# Reading an antibody interface, one side chain at a time

The target is a carrier domain-containing protein, and the binder is an antibody Fv with a heavy and a light chain.

Target sequence: MTGTANEAARTDRDLREEIELLVETATGRVVTVADLRAADGELDRAGVNSIGYINLMEVLEQRYDAVIDPEADPEHLYSVDSIVRFVRARLAEGGRA

Starting design: VH: QVQLQESGPGLVKPSETLSLTCTVSGFSDRIKDLHWVRQAPGKGLEWLGVIASNGNAYYNTPFTSRLTISVDTSKNQFSLKLSSVTAADTAVYYCARSDLIQFDHWGQGTLVTVSS VL: EIVLTQSPDFQSVTPKEKVTITCRASQSVSSFLHWYQQKPDQSPKLLIKHAKTLESGIPSRFSGSGSGTDFTLTINSLEAEDAATYYCQQFRNFPITFGQGTKLEIK

Backbone model:
């Protein structure tokens, strides 16, 4: 299978997995990728705390130039999927430059 | 509802260690991040540090050498120890609970006076 | 460390007037900025979370605005019970920091 659709799907999985690893790293591996997946990507349910969350925000800003804004996505601020959507939108804006 | 209650001695001598306990109670309560905040008489609010239920802590820079925050999850208790106190450490001490990005509950505060 | 600077430090105000309090952050806090009211001998009380969202049970005369570094708390039609000290507080970076406070008195 070739073409743009296959590459887009693979890119989405790659970004999701990258975000999961960043969450694990931001918590000092107290919350693992397996923990996140068991919690359906919900950070609070997976055990992420404010120390880990602040570290994660710093990493996302440094790595993707993506500043999490609770006003921009208040319903999904605390999930891997919402972070992926936010980062993807940020990368699309930066990639155009 | 979640309730936070600070307890400990109201008077501490200079050079000694200030020791406080915050007890968390309430229906359906789970231990989350707990912070200590203080307020000297007539002054503003000063954040001291935070501890997560797993024991990870972060201390405000001026206090890193004197402050220990600890947790006993079996008792839903958090402790603050501030060593080598002076009159400048006289304040109302609050414990406060947070979710990921905000304080959601505050204790009533307890006044600690450092005096000979 | 993110320094929050409030203005004014003190204001004597007449009931029914509109009051504006500002908070400036030394670097961006996005919308992770909260406003508290503190009356004498009481714990701080959350008024506004995430710059703009009114906390449950808080009168609608209170509102917040701003993002990034510049934030405003507004009291439309001040009431006598609003005499208190007001603090902004950021939760974007450790250490958590508060503004120095703005004391409102009724005159």
């Amino acid at each position: 299978m070739t073409g743009t659709a296959n590459e887009a799907a693979r890119t989405d999985r790659d970004l999701r997995e990258e975000i999961e690893l960043l969450v694990e790293t931001a918590t000092g591996r107290v919350v693992t990728v397996a923990d996140l997946r068991a919690a359906d990507g919900e950070l609070d349910r997976a055990g992420v705390n404010s120390i880990g969350y602040i570290n994660l925000m710093e990493v996302l800003e440094q790595r993707y130039d993506a500043v999490i804004d609770p006003e921009a996505d208040p319903e999904h601020l605390y999930s891997v999927d919402s972070i992926v959507r936010f980062v993807r939108a940020r990368l699309a804006e930066g990639g155009r430059a | 509802q979640v309730q936070l209650q600070e307890s400990g001695p109201g008077l501490v001598k200079p050079s000694e260690t200030l020791s406080l306990t915050c007890t968390v109670s309430g229906f359906s309560d789970r231990i989350k991040d707990l912070h200590w905040v203080r307020q000297a008489p007539g002054k503003g609010l000063e954040w001291l540090g935070v501890i997560a239920s797993n024991g990870n802590a972060y201390y405000n820079t001026p206090f890193t050498s004197r402050l220990t925050i600890s947790v006993d999850t079996s008792k839903n208790q958090f402790s603050l120890k501030l060593s080598s106190v002076t009159a400048a450490d006289t304040a109302v001490y609050y414990c406060a609970r947070s979710d990921l990005i905000q304080f959601d509950h505050w204790g009533q505060g307890t006044l600690v006076t450092v005096s000979s | 460390e993110i320094v929050l600077t409030q203005s004014p430090d003190f204001q004597s105000v007449t009931p029914k007037e509109k009051v504006t309090i500002t908070c400036r952050a030394s670097q961006s806090v996005s919308s992770f900025l909260h406003w508290y009211q503190q009356k004498p001998d009481q714990s701080p009380k959350l008024l506004i979370k995430h710059a703009k969202t009114l906390e449950s049970g808080i009168p609608s005369r209170f509102s917040g605005s701003g993002s990034g570094t510049d934030f405003t708390l507004t009291i439309n039609s001040l009431e006598a019970e609003d005499a208190a000290t007001y603090y902004c507080q950021q939760f974007r970076n450790f250490p958590i920091t508060f503004g120095q406070g703005t004391k409102l008195e009724i005159k």

Every structure here is a model, and every binding outcome is a prediction drawn from modeling rather than a measurement. Residues are numbered sequentially along each chain, not by an antibody convention.

In the starting design, heavy D33 rests against target N49 and hydrogen bonds to S50, where a loop runs into a helix. Heavy V50, L100 and I101 join light F91 and F94 in covering the target's helical I51, Y53 and I54. Farther along, light R92 forms a salt bridge with target E61, while light F32 lies against target M57, I68 and P70.

Each candidate is built on and compared with the template, the best design so far.

## 1. Light R92M and F94Y

Light R92M with F94Y: a far worse predicted binder. In the template, light R92 pairs with target E61 and leans on M57, while light F94 covers target I51 and I54. Methionine removes a charge and tyrosine adds a hydroxyl beside nonpolar side chains. Either could hurt, and the candidate cannot be placed reliably.

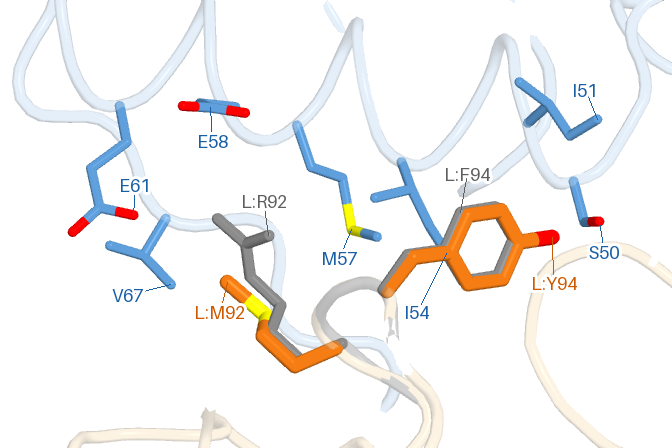
Light R92M and F94Y overlaid on the template's pose, with old side chains gray, new ones orange, and target residues including I51, I54, M57 and E61 blue. In every panel, a dashed line is a polar contact in that particular model; the text counts only contacts that most of the models share.

## 2. Heavy D33L and V50L

With heavy D33L and V50L, the binder is expected to bind far less avidly. No dependable pose emerges. Leucine cannot reproduce heavy D33's hydrogen bonds to target S50, and a larger residue at heavy 50 might crowd target I51. The two effects cannot be separated here.

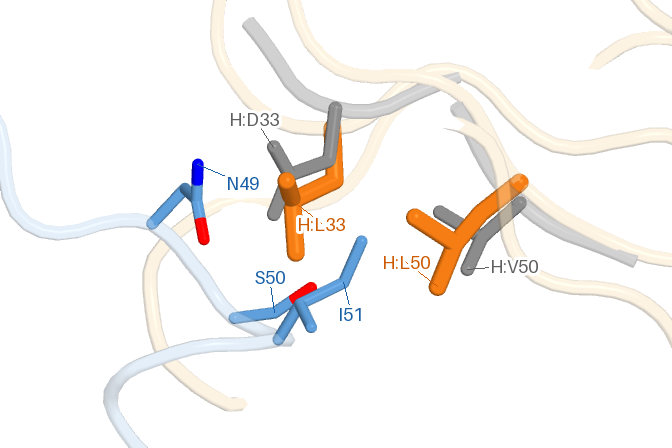
Heavy D33L and V50L overlaid on the template's pose, beside target N49, S50 and I51.

## 3. Heavy D33S

With heavy D33S, the modeled complex seems far more loosely bound. Changing this position alone leaves the pose uncertain. Serine is polar, but it probably lacks the reach and charge that let aspartate engage both the backbone and side chain of target S50.

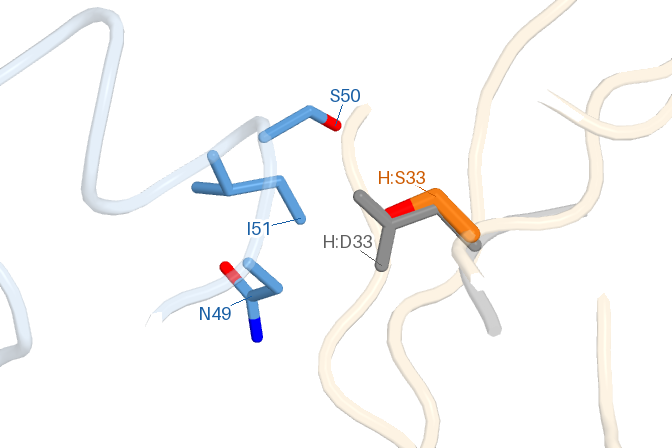
Heavy D33S overlaid on the template's pose, beside target N49, S50 and I51.

## 4. Light R92W

Once light R92W is introduced, the predicted interaction weakens sharply. The model finds no convincing placement. Tryptophan offers plenty of surface for target M57 but no positive charge for E61, so the lost salt bridge is a likely cause, perhaps compounded by the ring's bulk.

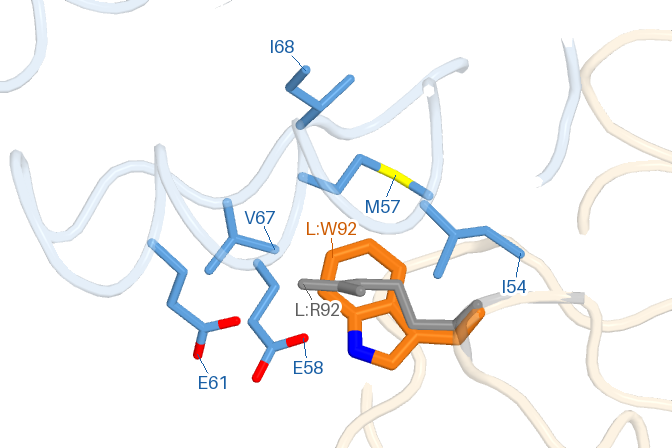
Light R92W overlaid on the template's pose, near target I54, M57, E58 and E61.

## 5. Heavy N56P

Predicted binding under heavy N56P is roughly preserved. The asparagine only grazes target V30 and I51, and proline still brushes I51, as suits a peripheral position. Heavy K32 gains contacts with target G47, V48 and N49, to no clear benefit. The starting design remains the template.

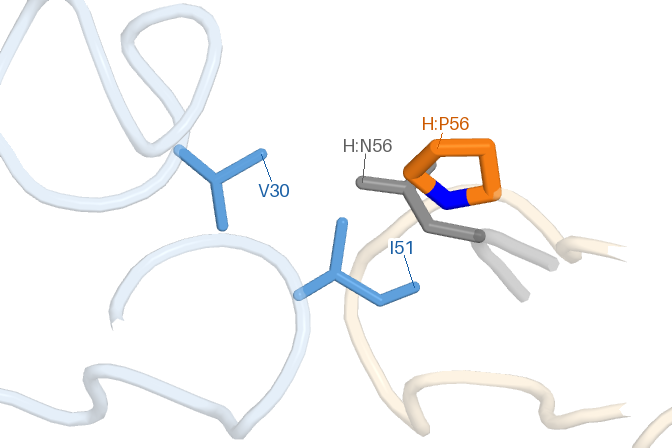
Heavy N56P beside target V30 and I51.

## 6. Heavy D99I

Given heavy D99I, predicted binding rises. The aspartate in this third heavy-chain binding loop hardly reaches target S50, whereas isoleucine settles against target D44. The pose shifts, heavy K32 meets target G47 and V48, and heavy H35 hydrogen bonds to target S50. Removing a negative charge near the acidic D44 plausibly helps, as may the added packing. This candidate becomes the template.

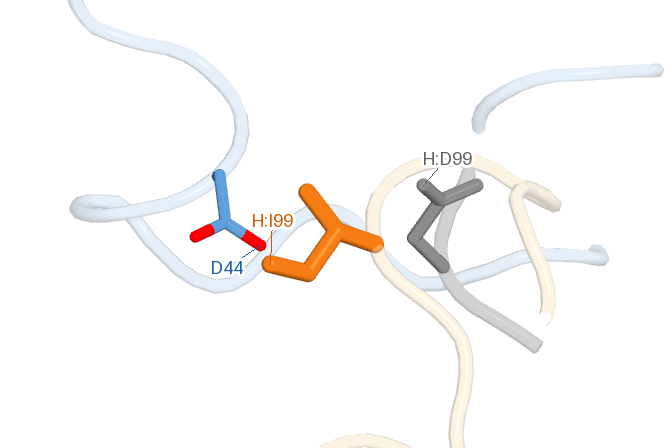
Heavy D99I beside target D44.

## 7. Heavy A52Y

Heavy A52Y: a much worse binder, by prediction. Alanine sits just within reach of target N49, and the tyrosine variant has no trustworthy pose. A faint contact need not mean spare room, and this gap may be too tight for a ring.

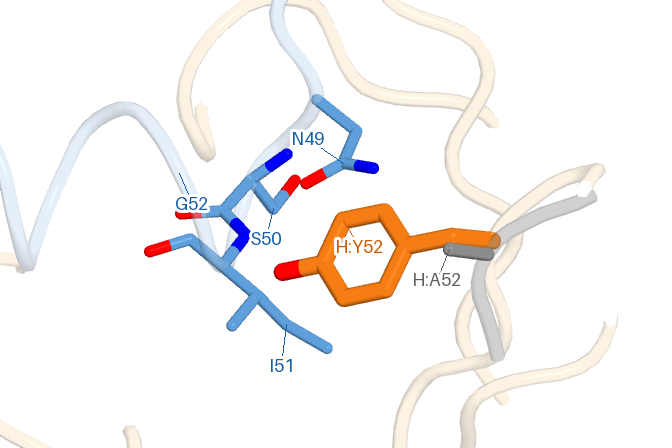
Heavy A52Y overlaid on the template's pose, near target N49, S50, I51 and G52.

## 8. Light I96V

With light I96V, the modeled binder may well bind about as before. The shorter side chain gives up a glancing contact with target I54. The heavy H35 bond to target S50 and the light H50 contact with target Y78 also disappear, apparently at little cost. The mutation is not kept.

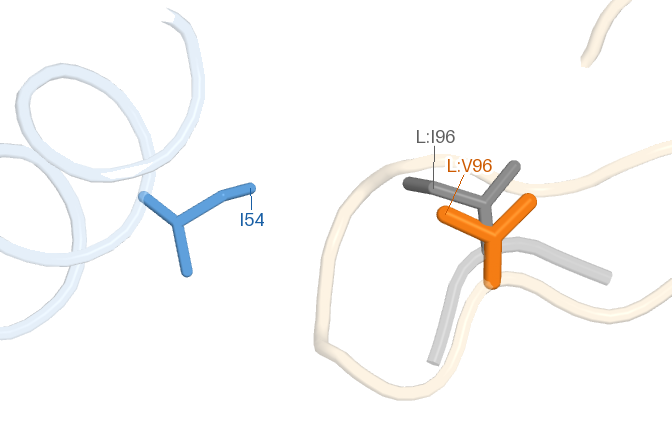
Light I96V beside target I54.

## 9. Light F32Y and R92H

With light F32Y and R92H, the computed complex seems much more loosely bound. Tyrosine keeps phenylalanine's contacts with target M57 and I68, but histidine merely skims target I54 and E61, forming no salt bridge. The pose shifts, and light H50 leaves target Y78. The shorter, mostly neutral histidine is the likelier culprit given candidate 4, though neither mutation is tested alone.

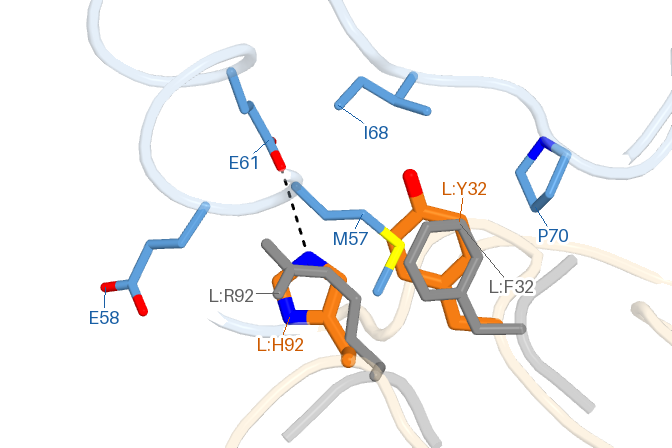
Light F32Y and R92H near target M57, E61, I68 and P70.

## 10. Heavy Q102W

Once heavy Q102W is introduced, the modeled interaction weakens greatly. Glutamine hydrogen bonds to target Y78, while the tryptophan variant yields no reliable structure to inspect. Its broad double ring may simply be hard to accommodate.

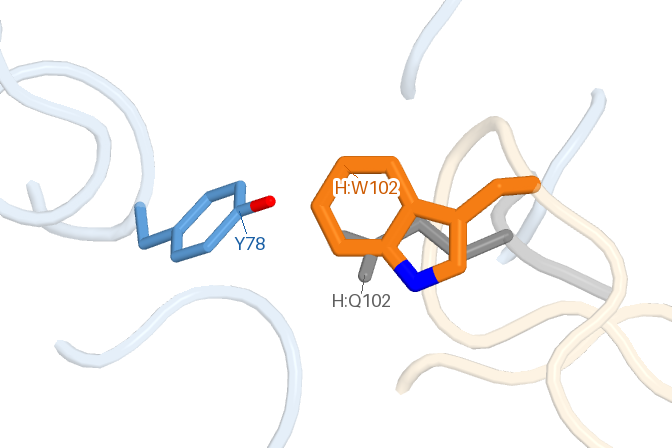
Heavy Q102W overlaid on the template's pose, beside target Y78.

## 11. Heavy I101L

Predicted binding under heavy I101L is improved. Isoleucine contacts target S50, Y53 and I54, and leucine retains only S50 and I54, so the contacts do not explain the gain. Moving the branch point away from the backbone may let the loop sit more comfortably. The mutation joins heavy D99I in the template.

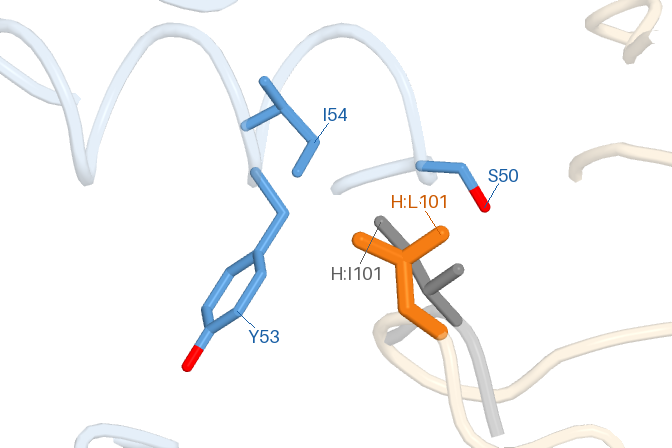
Heavy I101L beside target S50, Y53 and I54.

## 12. Light F91W

Given light F91W, computed binding drops. Phenylalanine now only brushes target Y53 and I54, whereas tryptophan presses against S50 and I54. Heavy L101 gains target Y53, and light S31 bonds to the backbone of target P70.

However, heavy H35 and S98 lose their hydrogen bonds to target S50, and heavy I99 leaves target D44. The larger ring seems to buy local packing at its neighbors' expense.

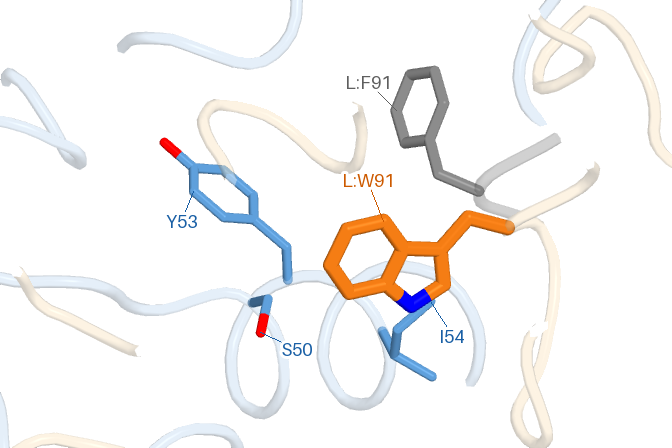
Light F91W beside target S50, Y53 and I54.

## 13. Light F94Y

Light F94Y alone: a worse predicted binder. Phenylalanine spans target S50, I51 and I54, but tyrosine keeps only I51, and the antibody adopts a different pose. The hydroxyl is probably awkward to bury on this largely nonpolar patch, which may also contribute to candidate 1's result.

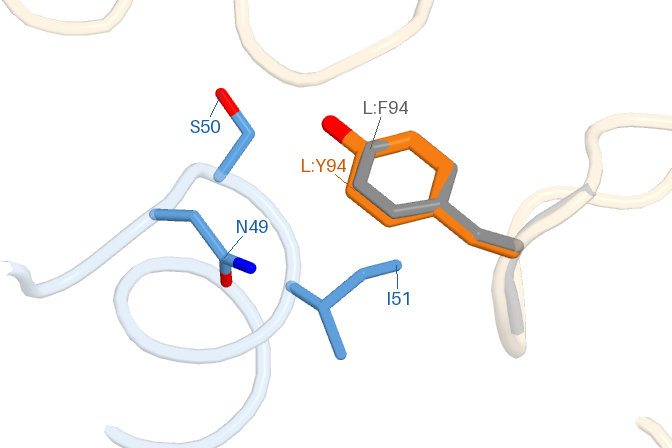
Light F94Y near target N49, S50 and I51, with the template overlaid on the new pose.

## 14. Heavy Q102Y

With heavy Q102Y, the binder is expected to bind much as before. Tyrosine loses glutamine's hydrogen bond to target Y78 and finds no lasting contact. Elsewhere, the heavy L100 backbone bonds to target Y78, heavy L101 meets target Y53, and light F32 reaches target P74.

Those gains may offset the losses, which include the heavy H35 and S98 bonds to target S50 and the heavy L100 contact with target V48. The glutamine's bond thus looks dispensable, pointing to size or shape in candidate 10. The template is unchanged.

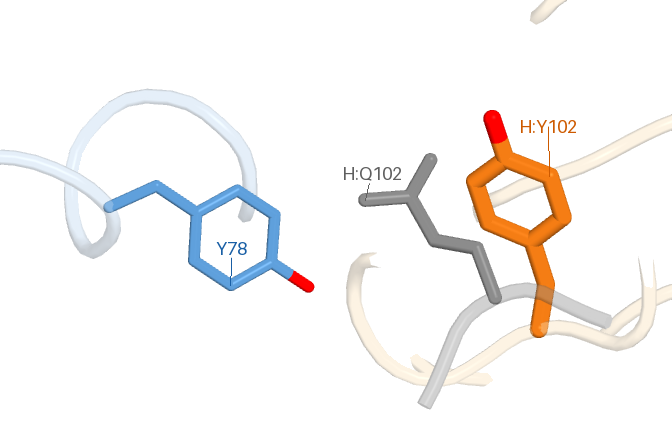
Heavy Q102Y beside target Y78.

## 15. Light S30T and K52F

With light S30T and K52F, the modeled complex seems more tightly bound. Where serine rests against target I68, threonine hydrogen bonds to that residue's backbone and contacts D69. Lysine only skims target P70 and E71, whereas phenylalanine lies against E71.

Light S31 also bonds to target D69, light F32 trades target L77 for P70, and the heavy L100 backbone bonds to target Y78, while light S67 leaves target P70. A closer fit along this target loop is a reasonable explanation, though neither mutation can take sole credit. Both are kept.

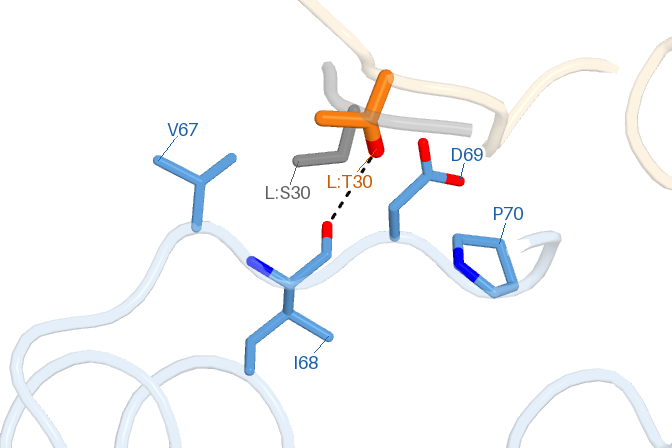
Light S30T beside target V67, I68, D69 and P70.

## What this target wants from a binder

The best design is candidate 15, carrying heavy D99I and I101L with light S30T and K52F. It is predicted to bind far better than the start.

Final design: VH: QVQLQESGPGLVKPSETLSLTCTVSGFSDRIKDLHWVRQAPGKGLEWLGVIASNGNAYYNTPFTSRLTISVDTSKNQFSLKLSSVTAADTAVYYCARSILLQFDHWGQGTLVTVSS VL: EIVLTQSPDFQSVTPKEKVTITCRASQSVTSFLHWYQQKPDQSPKLLIKHAFTLESGIPSRFSGSGSGTDFTLTINSLEAEDAATYYCQQFRNFPITFGQGTKLEIK

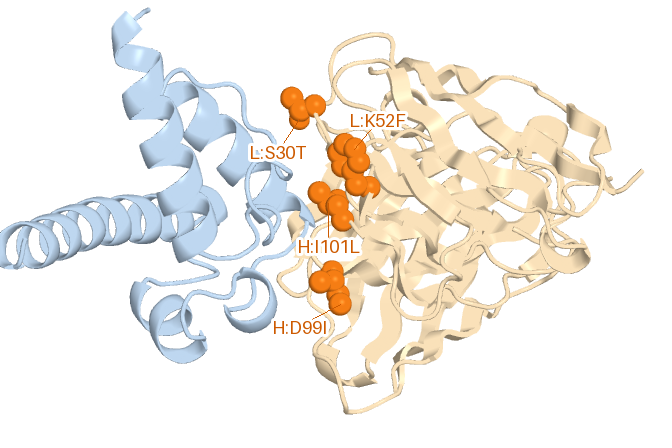
The final complex, with the target pale blue, the binder pale orange, and side chains that differ from the start as orange spheres.

The predictions favor two charged anchors: aspartate at heavy 33 for target S50, and arginine at light 92 for target E61. Between them, they favor nonpolar cover for target I51 and I54, supplied by phenylalanine at light 94 and leucine at heavy 101. Near target D44, isoleucine suits heavy 99 better than aspartate does. Along the target loop from I68 to E71, light T30 and F52 are favored as a pair.

The substitutions tried at heavy 56 and light 96 change little, as does tyrosine at heavy 102. The predictions argue against replacing either anchor, adding a hydroxyl at light 94, or adding bulk with tyrosine at heavy 52 or tryptophan at heavy 102 or light 91.